# Fitting a helical minibinder to SsgA

A tryptophan marks this site on SsgA, a sporulation and cell division protein. It sits on a β-strand, with leucines nearby and charged residues around the rim. All structures here are computed, and changes in binding are judged by a model, with nothing measured at the bench.

Target: MKHTVVERELELRLVLSPERSVPVPAKLGYRSDDPYAVHITFHINSDRPVHWTFARELLVEGVFRPCGHGDVRVWPTKVKGRSVVLMALSSPDGDALLEAPAPQVSAWLERTLRVVPPGAEFDQLRIDDGLAELLAR

Starting binder: SKEKLEKAKEFYKENPDDPEKFGELFKELFEEIAEEYEEEGGENAVAIAFLKLLRIFVTFAEENGASDEEIDKIFAAVLKAMNSAQ

Modelled complex:
């Protein structure tokens, strides 16, 4: 079975204070052979891209209501009239707050959900290899 | 790495009109930190380090009187340095 990749380039914003943010070019990524995870690549250069990986479920819920898992919290809000998804990334050395444009995140996320529906992630991993092999015996 | 961060801060204080060099200092420092974090903490730790370092650089410039236009130039210079040929 072939693997499907769903990507979207967009501009995130790194929040510095309530009144100031800076743009950070990024790419959202999803692969059907890693169906539980989403990836944010901060598009820095071709030689050393910067990657962040976390659970897709966090975005599925976080675009609608506050949601947290481990070091990542996600919630919807508005900033100066724009609908955004906030992502708080925490570590022992501090944290970072990112804004993502909600329409673009939601559209990309919906595409990932068409490729592997919620609740089908386990079946995607197993049906590709295990059940078909078993039945062919 | 602490030493290079303090060097970059001191450079900015002395040369606030040279954002391109400030951006090059960011890249140099980030690459050093990224190697350490990748060996010990993996890609998520590297991503946090990048965002945190970016915040530190821009916040330091703001605290030293950088205007919004000057901060935009610093950010553009950081992106240019990070995307330049290796």
């Amino acid at each position: 079975m072939k693997h499907t990749v769903v990507e979207r380039e967009l501009e995130l914003r790194l929040v510095l204070s309530p009144e100031r943010s800076v743009p950070v070019p990024a790419k959202l990524g999803y692969r059907s052979d890693d169906p539980y995870a989403v990836h944010i690549t901060f598009h820095i250069n071709s030689d050393r891209p910067v990657h962040w990986t976390f659970a897709r479920e966090l975005l599925v819920e976080g675009v609608f209501r506050p949601c947290g898992h481990g070091d990542v919290r996600v919630w919807p809000t508005k900033v100066k009239g724009r609908s955004v998804v906030l992502m708080a990334l925490s570590s022992p050395d501090g944290d970072a707050l990112l804004e993502a444009p909600a329409p673009q995140v939601s559209a990309w996320l919906e595409r990932t959900l068409r490729v592997v529906p919620p609740g089908a992630e386990f079946d995607q991993l197993r049906i590709d290899d295990g059940l078909a092999e078993l039945l062919a015996r | 790495s602490k030493e290079k961060l303090e060097k970059a801060k001191e450079f900015y204080k002395e040369n606030p009109d040279d954002p391109e060099k400030f951006g090059e200092l960011f890249k140099e420092l980030f690459e050093e930190i990224a190697e350490e974090y990748e060996e010990e903490g993996g890609e998520n730790a590297v991503a946090i380090a990048f965002l945190k370092l970016l915040r530190i650089f821009v916040t330091f410039a703001e605290e030293n009187g950088a205007s919004d236009e000057e901060i935009d130039k610093i950010f553009a210079a950081v992106l240019k340095a990070m995307n330049s040929a290796q």

Each step modifies the reference, meaning the best design so far. SsgA residues are always labelled as the target's, and all others belong to the binder.

## Step 1: Glu43Gln + Ala47Tyr

On helix 3, Glu43 touches target His51 and hydrogen-bonds to target Thr53, while Ala47 rests against target Trp52. The mutant should bind less avidly than the reference. No reliable pose emerges, but tyrosine may be too large for alanine's space.

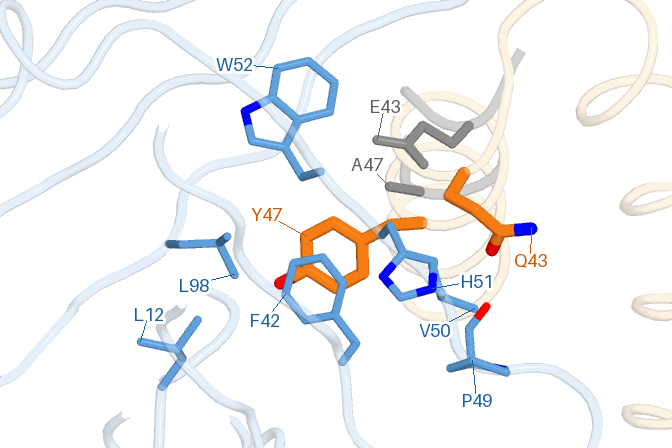
Ala47Tyr + Glu43Gln overlaid on the earlier pose near target His51 and Trp52, with old side chains gray, new ones orange and target residues blue. In every panel, a dashed line is a polar contact in that particular model; some don't hold up in repeat predictions, and the text doesn't count them.

## Step 2: Leu54Arg + Gln86Met

Leu54 on helix 3 meets target Leu14, and the terminal Gln86 grazes target Asn45 and Asp47. The model says this pair greatly weakens the interface. It cannot place the binder with confidence, and a charge forced against leucine is the likelier culprit.

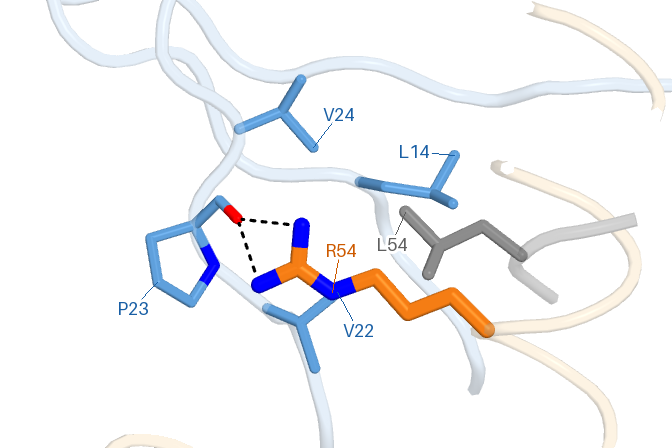
Leu54Arg near target Leu14 and Val22.

## Step 3: Glu38Asp + Asp72Trp + Met82Leu

Glu38 (helix 2) and Asp72 (helix 4) form salt bridges with target Arg48 and Arg20 respectively, while Met82 touches target Ile44. Predicted affinity after these changes is reduced. The new contacts are uncertain, though tryptophan cannot replace aspartate's charge pairing.

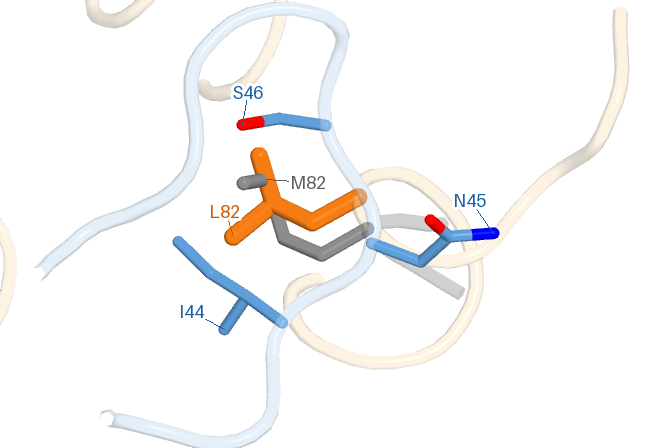
Met82Leu near target Ile44, Asn45 and Ser46.

## Step 4: Tyr37Ser + Glu38Ser + Phe50Trp

Tyr37 has no lasting contact, Glu38 pairs with target Arg48, and Phe50 on helix 3 covers target Ile44 and Val50. Expected affinity stands about level with that of the reference, which stays. Trp50 retains target Ile44, and Glu31 picks up target Arg48, perhaps offsetting the lost bridge.

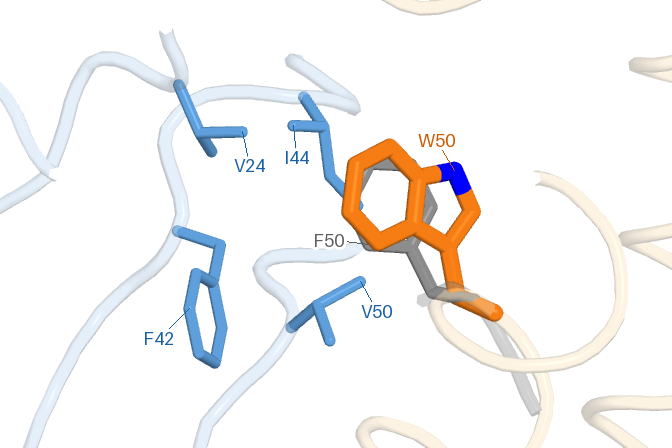
Phe50Trp among target Phe42, Ile44 and Val50.

## Step 5: Ala47Ile + Lys52His + Glu62Tyr

Along helix 3, Ala47 meets target Trp52, Lys52 meets target Asp93, and Glu62 brushes target Arg20. The computed call is unfavorable. There is no dependable pose, but crowding at position 47 is again plausible.

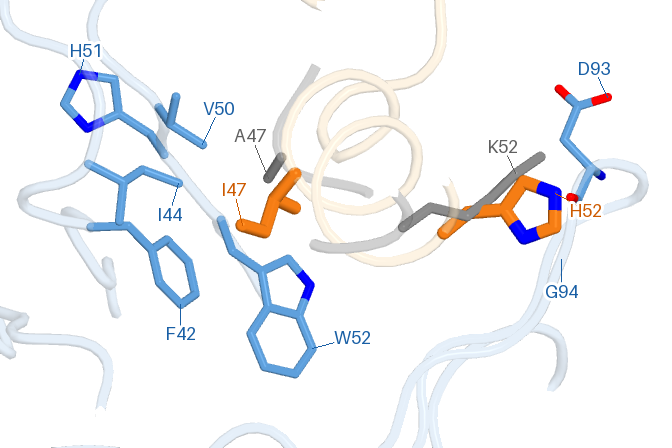
Ala47Ile + Lys52His near target Trp52 and Asp93.

## Step 6: Asn44Tyr + Ile48Tyr + Met82Ser

Asn44 lies against target Trp52 and hydrogen-bonds to the backbone of target Thr53. Ile48 skims target Ser90 and Ser91, and Met82 touches target Ile44. Once these changes are introduced, the modelled interaction weakens sharply. The pose is unresolved, and two added rings may keep helix 3 from seating.

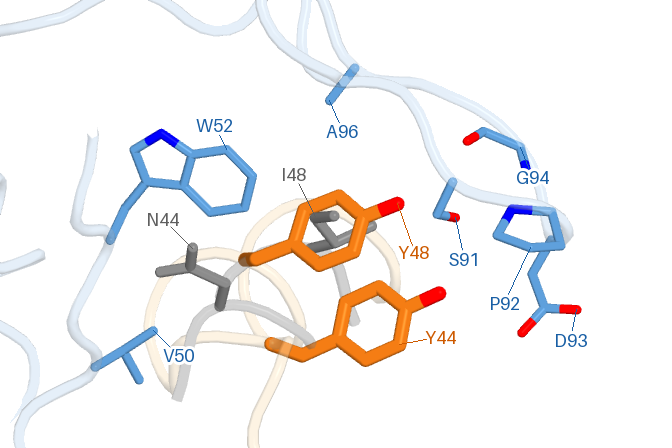
Asn44Tyr + Ile48Tyr overlaid on the earlier pose near target Trp52 and Ser91.

## Step 7: Glu35Trp + Glu43Leu + Leu51Ser

Glu35 scarcely reaches target Arg48, and Glu43 contacts target His51 and Thr53. Leu51, midway along helix 3, nestles among target Leu14, Phe42, Ala96 and Leu98. This mutant should bind less avidly than the reference. Its placement is uncertain, but small, polar serine would probably leave that hydrophobic patch poorly covered.

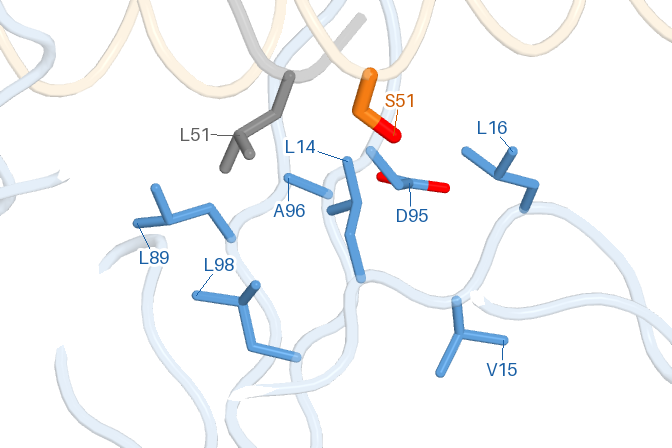
Leu51Ser facing target Leu14, Ala96 and Leu98.

## Step 8: Glu62Ile + Phe75His

Glu62 only brushes target Arg20, while Phe75 on helix 4 lies across target Val22, Pro23 and Val24. The model says the pair greatly strengthens the interface, and it becomes the reference.

Ile62 now packs against target Arg20. His75 keeps target Val22 and Pro23 and hydrogen-bonds to the proline's backbone. Either could help, since arginine's aliphatic stem accepts nonpolar neighbours and histidine offers a donor that phenylalanine lacks.

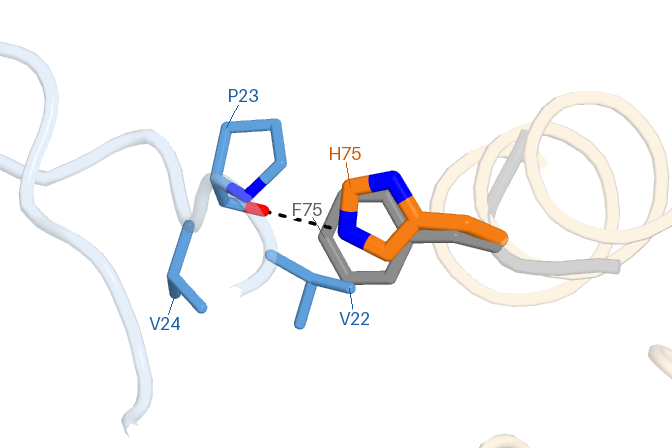
Phe75His beside target Val22, Pro23 and Val24.

## Step 9: Phe50Tyr + Leu79Asn

Phe50 now sits against target Phe42 and His43, and Leu79 on helix 4 against target Pro25. Predicted affinity is reduced. Tyr50 gains a hydrogen bond to target His43, but Asn79 hardly reaches the proline, so lost nonpolar packing may outweigh the new bond.

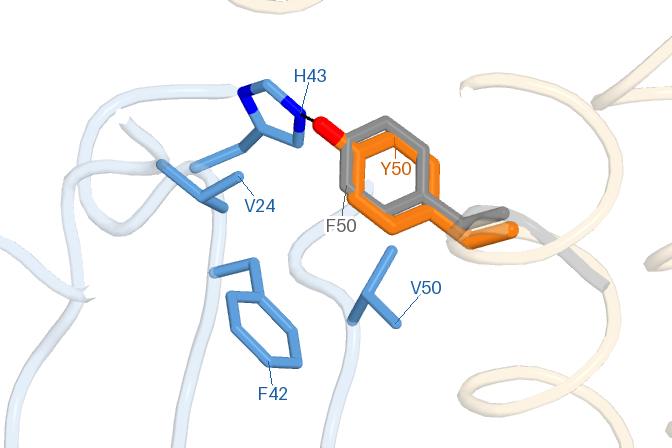
Phe50Tyr near target Phe42, His43 and Val50.

## Step 10: Tyr37Lys + Glu38Arg + Ile48Leu

Tyr37 on helix 2 now hydrogen-bonds to target Asp93, Glu38 pairs with target Arg48, and Ile48 touches target Leu89 and Ser91. Expected affinity stands above that of the reference, so all three carry forward.

Lys37 forms a salt bridge with target Asp93, and Leu48 extends its packing to target Ala96. These gains presumably outweigh placing Arg38 near the like charge of target Arg48.

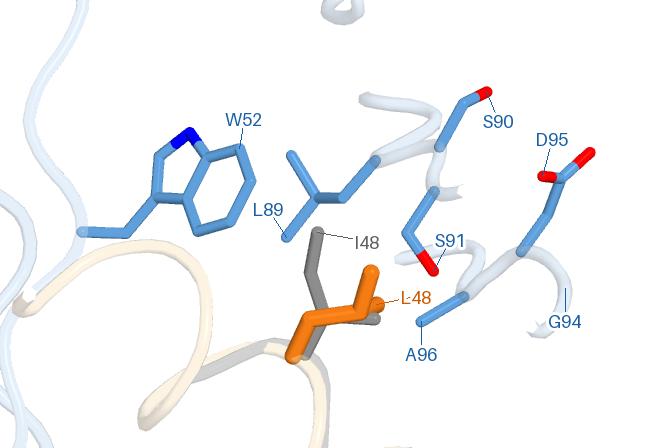
Ile48Leu among target Leu89, Ser91 and Ala96.

## Step 11: Lys37Met + Asn44Ser + Phe50Tyr

Lys37 pairs with target Asp93, Asn44 engages target Trp52 and Thr53, and Phe50 touches target His43. The computed call is strongly unfavorable. Met37 loses the bridge, Ser44 trades the bond to target Thr53 for a backbone bond to target His51, and Tyr50 shifts to target Ile44. The lost polar links are plausible causes.

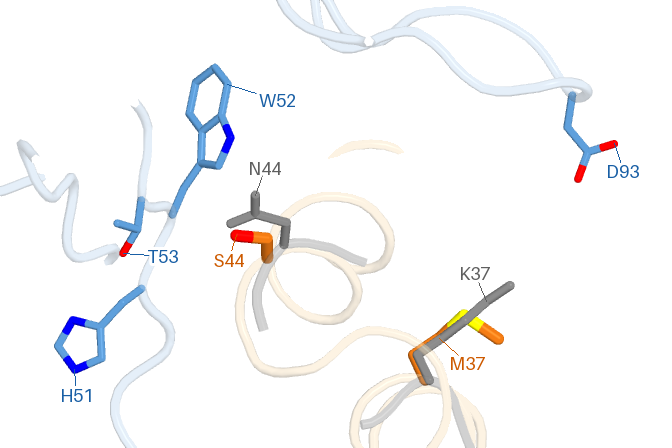
Asn44Ser + Lys37Met near target Trp52, Thr53 and Asp93.

## Step 12: Leu48Lys + Leu51Lys + Asp68Tyr

The two leucines cover the patch around target Ala96, while Asp68 on helix 4 bridges to target Arg20. With these changes, the modelled interaction weakens severely. No trustworthy pose remains, probably because burying two lysines is costly and a salt bridge is also removed.

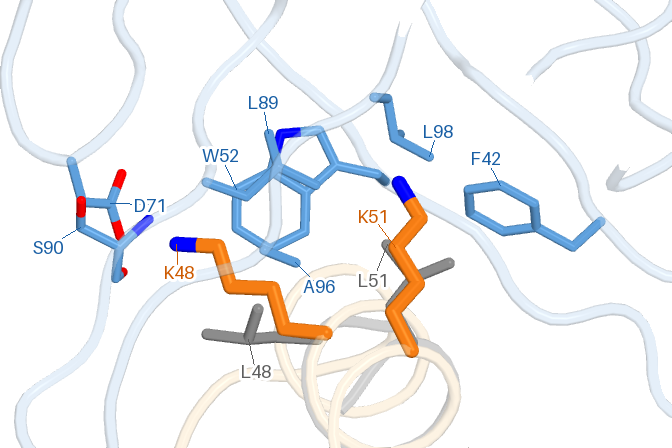
Leu51Lys + Leu48Lys overlaid on the earlier pose near target Phe42, Leu89 and Leu98.

## Step 13: Lys2Glu + Phe57Ala + Ile71Val

Lys2 (helix 1) and Phe57 (helix 3) have no persistent target contact, and Ile71 (helix 4) grazes target Arg20. The mutant should bind more avidly than the reference, and replaces it. None of the new residues gains a contact, so the interface does not explain the improvement.

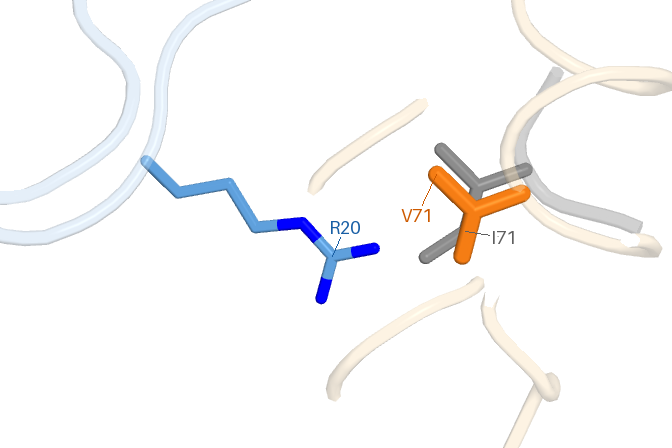
Ile71Val beside target Arg20.

## Step 14: Lys9Leu + Phe30Tyr + Asn83Ser

Lys9 has no stable contact, and Phe30 skims target His43 and Val50. Asn83 on helix 4 rests against target His43 and hydrogen-bonds to its backbone. The model says the trio weakens the interface. The shorter Ser83 makes only glancing contacts and loses that bond, which may account for the drop.

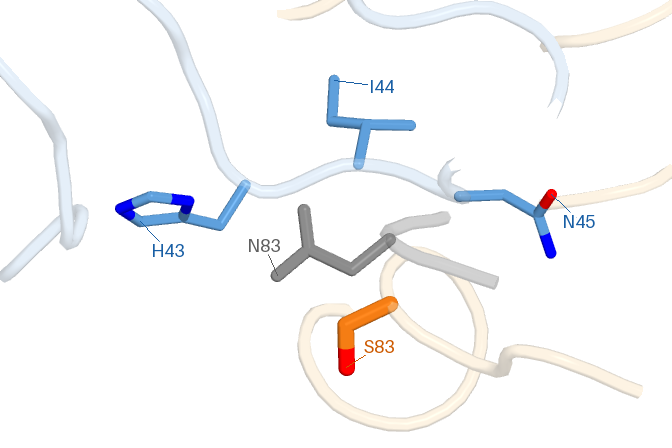
Asn83Ser near target His43, Ile44 and Asn45.

## Step 15: Glu39Lys + Arg55Lys + Gln86Asn

Arg55 on helix 3 lies along target Leu16 and hydrogen-bonds to the backbone of target Asp95. Glu39 has no regular partner, and Gln86 brushes target Arg48. Predicted affinity is essentially unchanged, and the reference stays. Lys55 keeps the packing without the bond, suggesting the bond is dispensable.

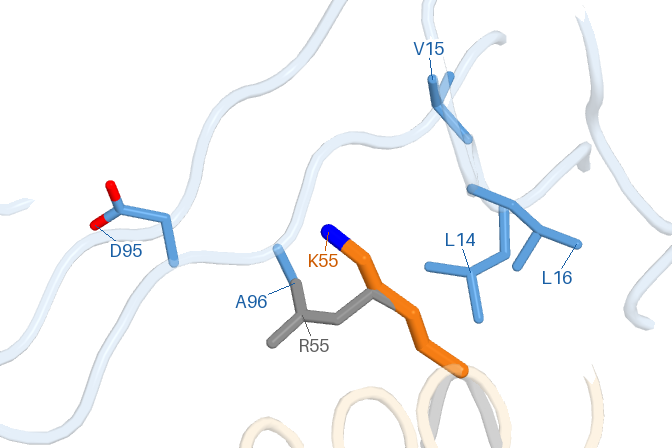
Arg55Lys near target Leu16 and Asp95.

## Step 16: Arg55Thr + Ala85Leu

Arg55 contacts target Leu16 and Asp95, while Ala85 in the tail bonds through its backbone to target Ser46. Expected affinity falls below that of the reference. Leu85 keeps its bond and adds target His43, whereas Thr55 retains only target Leu16. Position 55 may need length or positive charge, though Leu85 could also be responsible.

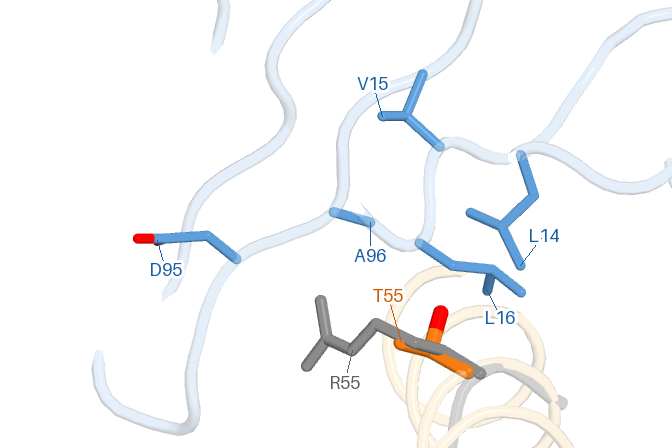
Arg55Thr near target Leu16 and Asp95.

## Step 17: Glu35Lys + Lys52Val + His75Ala

Glu35 makes no consistent contact. Lys52 and His75 hydrogen-bond to the backbones of target Asp93 and Pro23 respectively. The computed call is neutral, so nothing carries forward. Both bonds vanish, leaving Val52 against target Gly94 and Ala75 against target Val22. This hints that histidine's bond was not the main benefit in step 8.

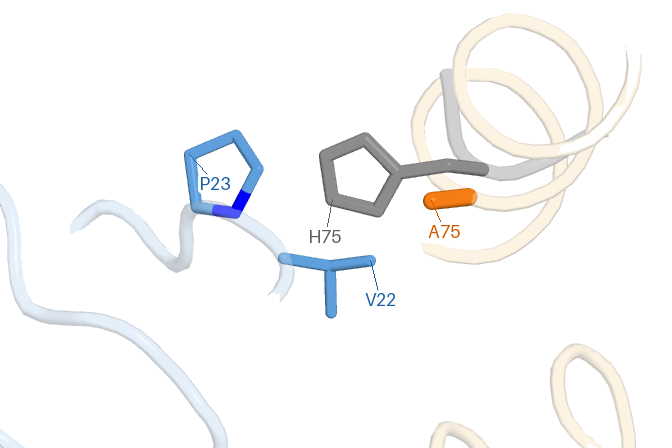
His75Ala beside target Val22 and Pro23.

## Step 18: Thr59Ser + Met82Leu

Thr59 on helix 3 grazes target Leu16, and Met82 bonds through its backbone to target His43. The modelled interaction persists much as before, and the reference stays. Both contacts survive, as one might expect when neither depends much on the side chain.

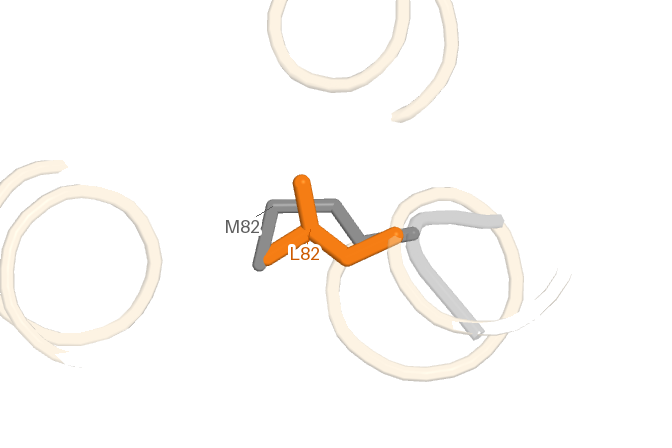
Met82Leu, with no target residue near enough to draw.

## Step 19: Lys52Val + Arg55Lys

Lys52 contacts target Asp93 and Gly94, and Arg55 contacts target Leu16 and Asp95. The mutant should bind about as well as the reference, which is retained. Val52 keeps only the glycine, while Lys55 preserves both of arginine's contacts, consistent with a long cationic side chain being enough at 55.

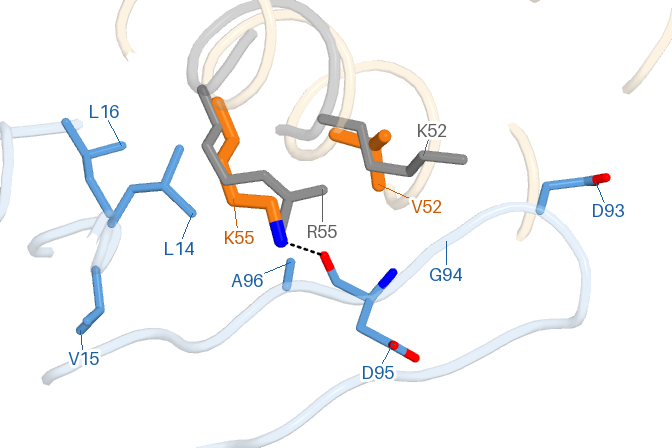
Arg55Lys + Lys52Val near target Leu16, Gly94 and Asp95.

## What SsgA wants from a binder

The best design comes from step 13 and is predicted to bind far better than the start. It carries Lys2Glu + Tyr37Lys + Glu38Arg + Ile48Leu + Phe57Ala + Glu62Ile + Ile71Val + Phe75His.

Final binder: SEEKLEKAKEFYKENPDDPEKFGELFKELFEEIAEEKREEGGENAVALAFLKLLRIAVTFAIENGASDEEVDKIHAAVLKAMNSAQ

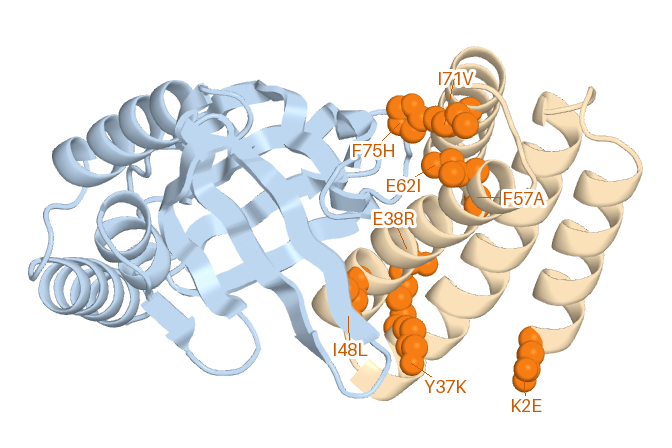
The final complex, with the target pale blue, the binder pale orange and changed side chains as orange spheres.

Since the changes came in groups, preferences at single positions are inferences. The predictions favor a nonpolar face on helix 3, with leucines at 48, 51 and 54 over the patch around target Leu14 and Ala96. Beside target Trp52, they favor a small Ala47 and a hydrogen-bonding Asn44.

Around that core, the favored design pairs Lys37 with target Asp93, sets Ile62 and Asp68 against target Arg20, and places Leu79 on target Pro25 and Asn83 at target His43. Arginine or lysine suits position 55, while 52 and 75 tolerate losing their hydrogen bonds.

The predictions argue against charged or polar replacements for the core leucines, extra bulk at 44, 47 and 48, and short polar substitutes at 55, 79 and 83.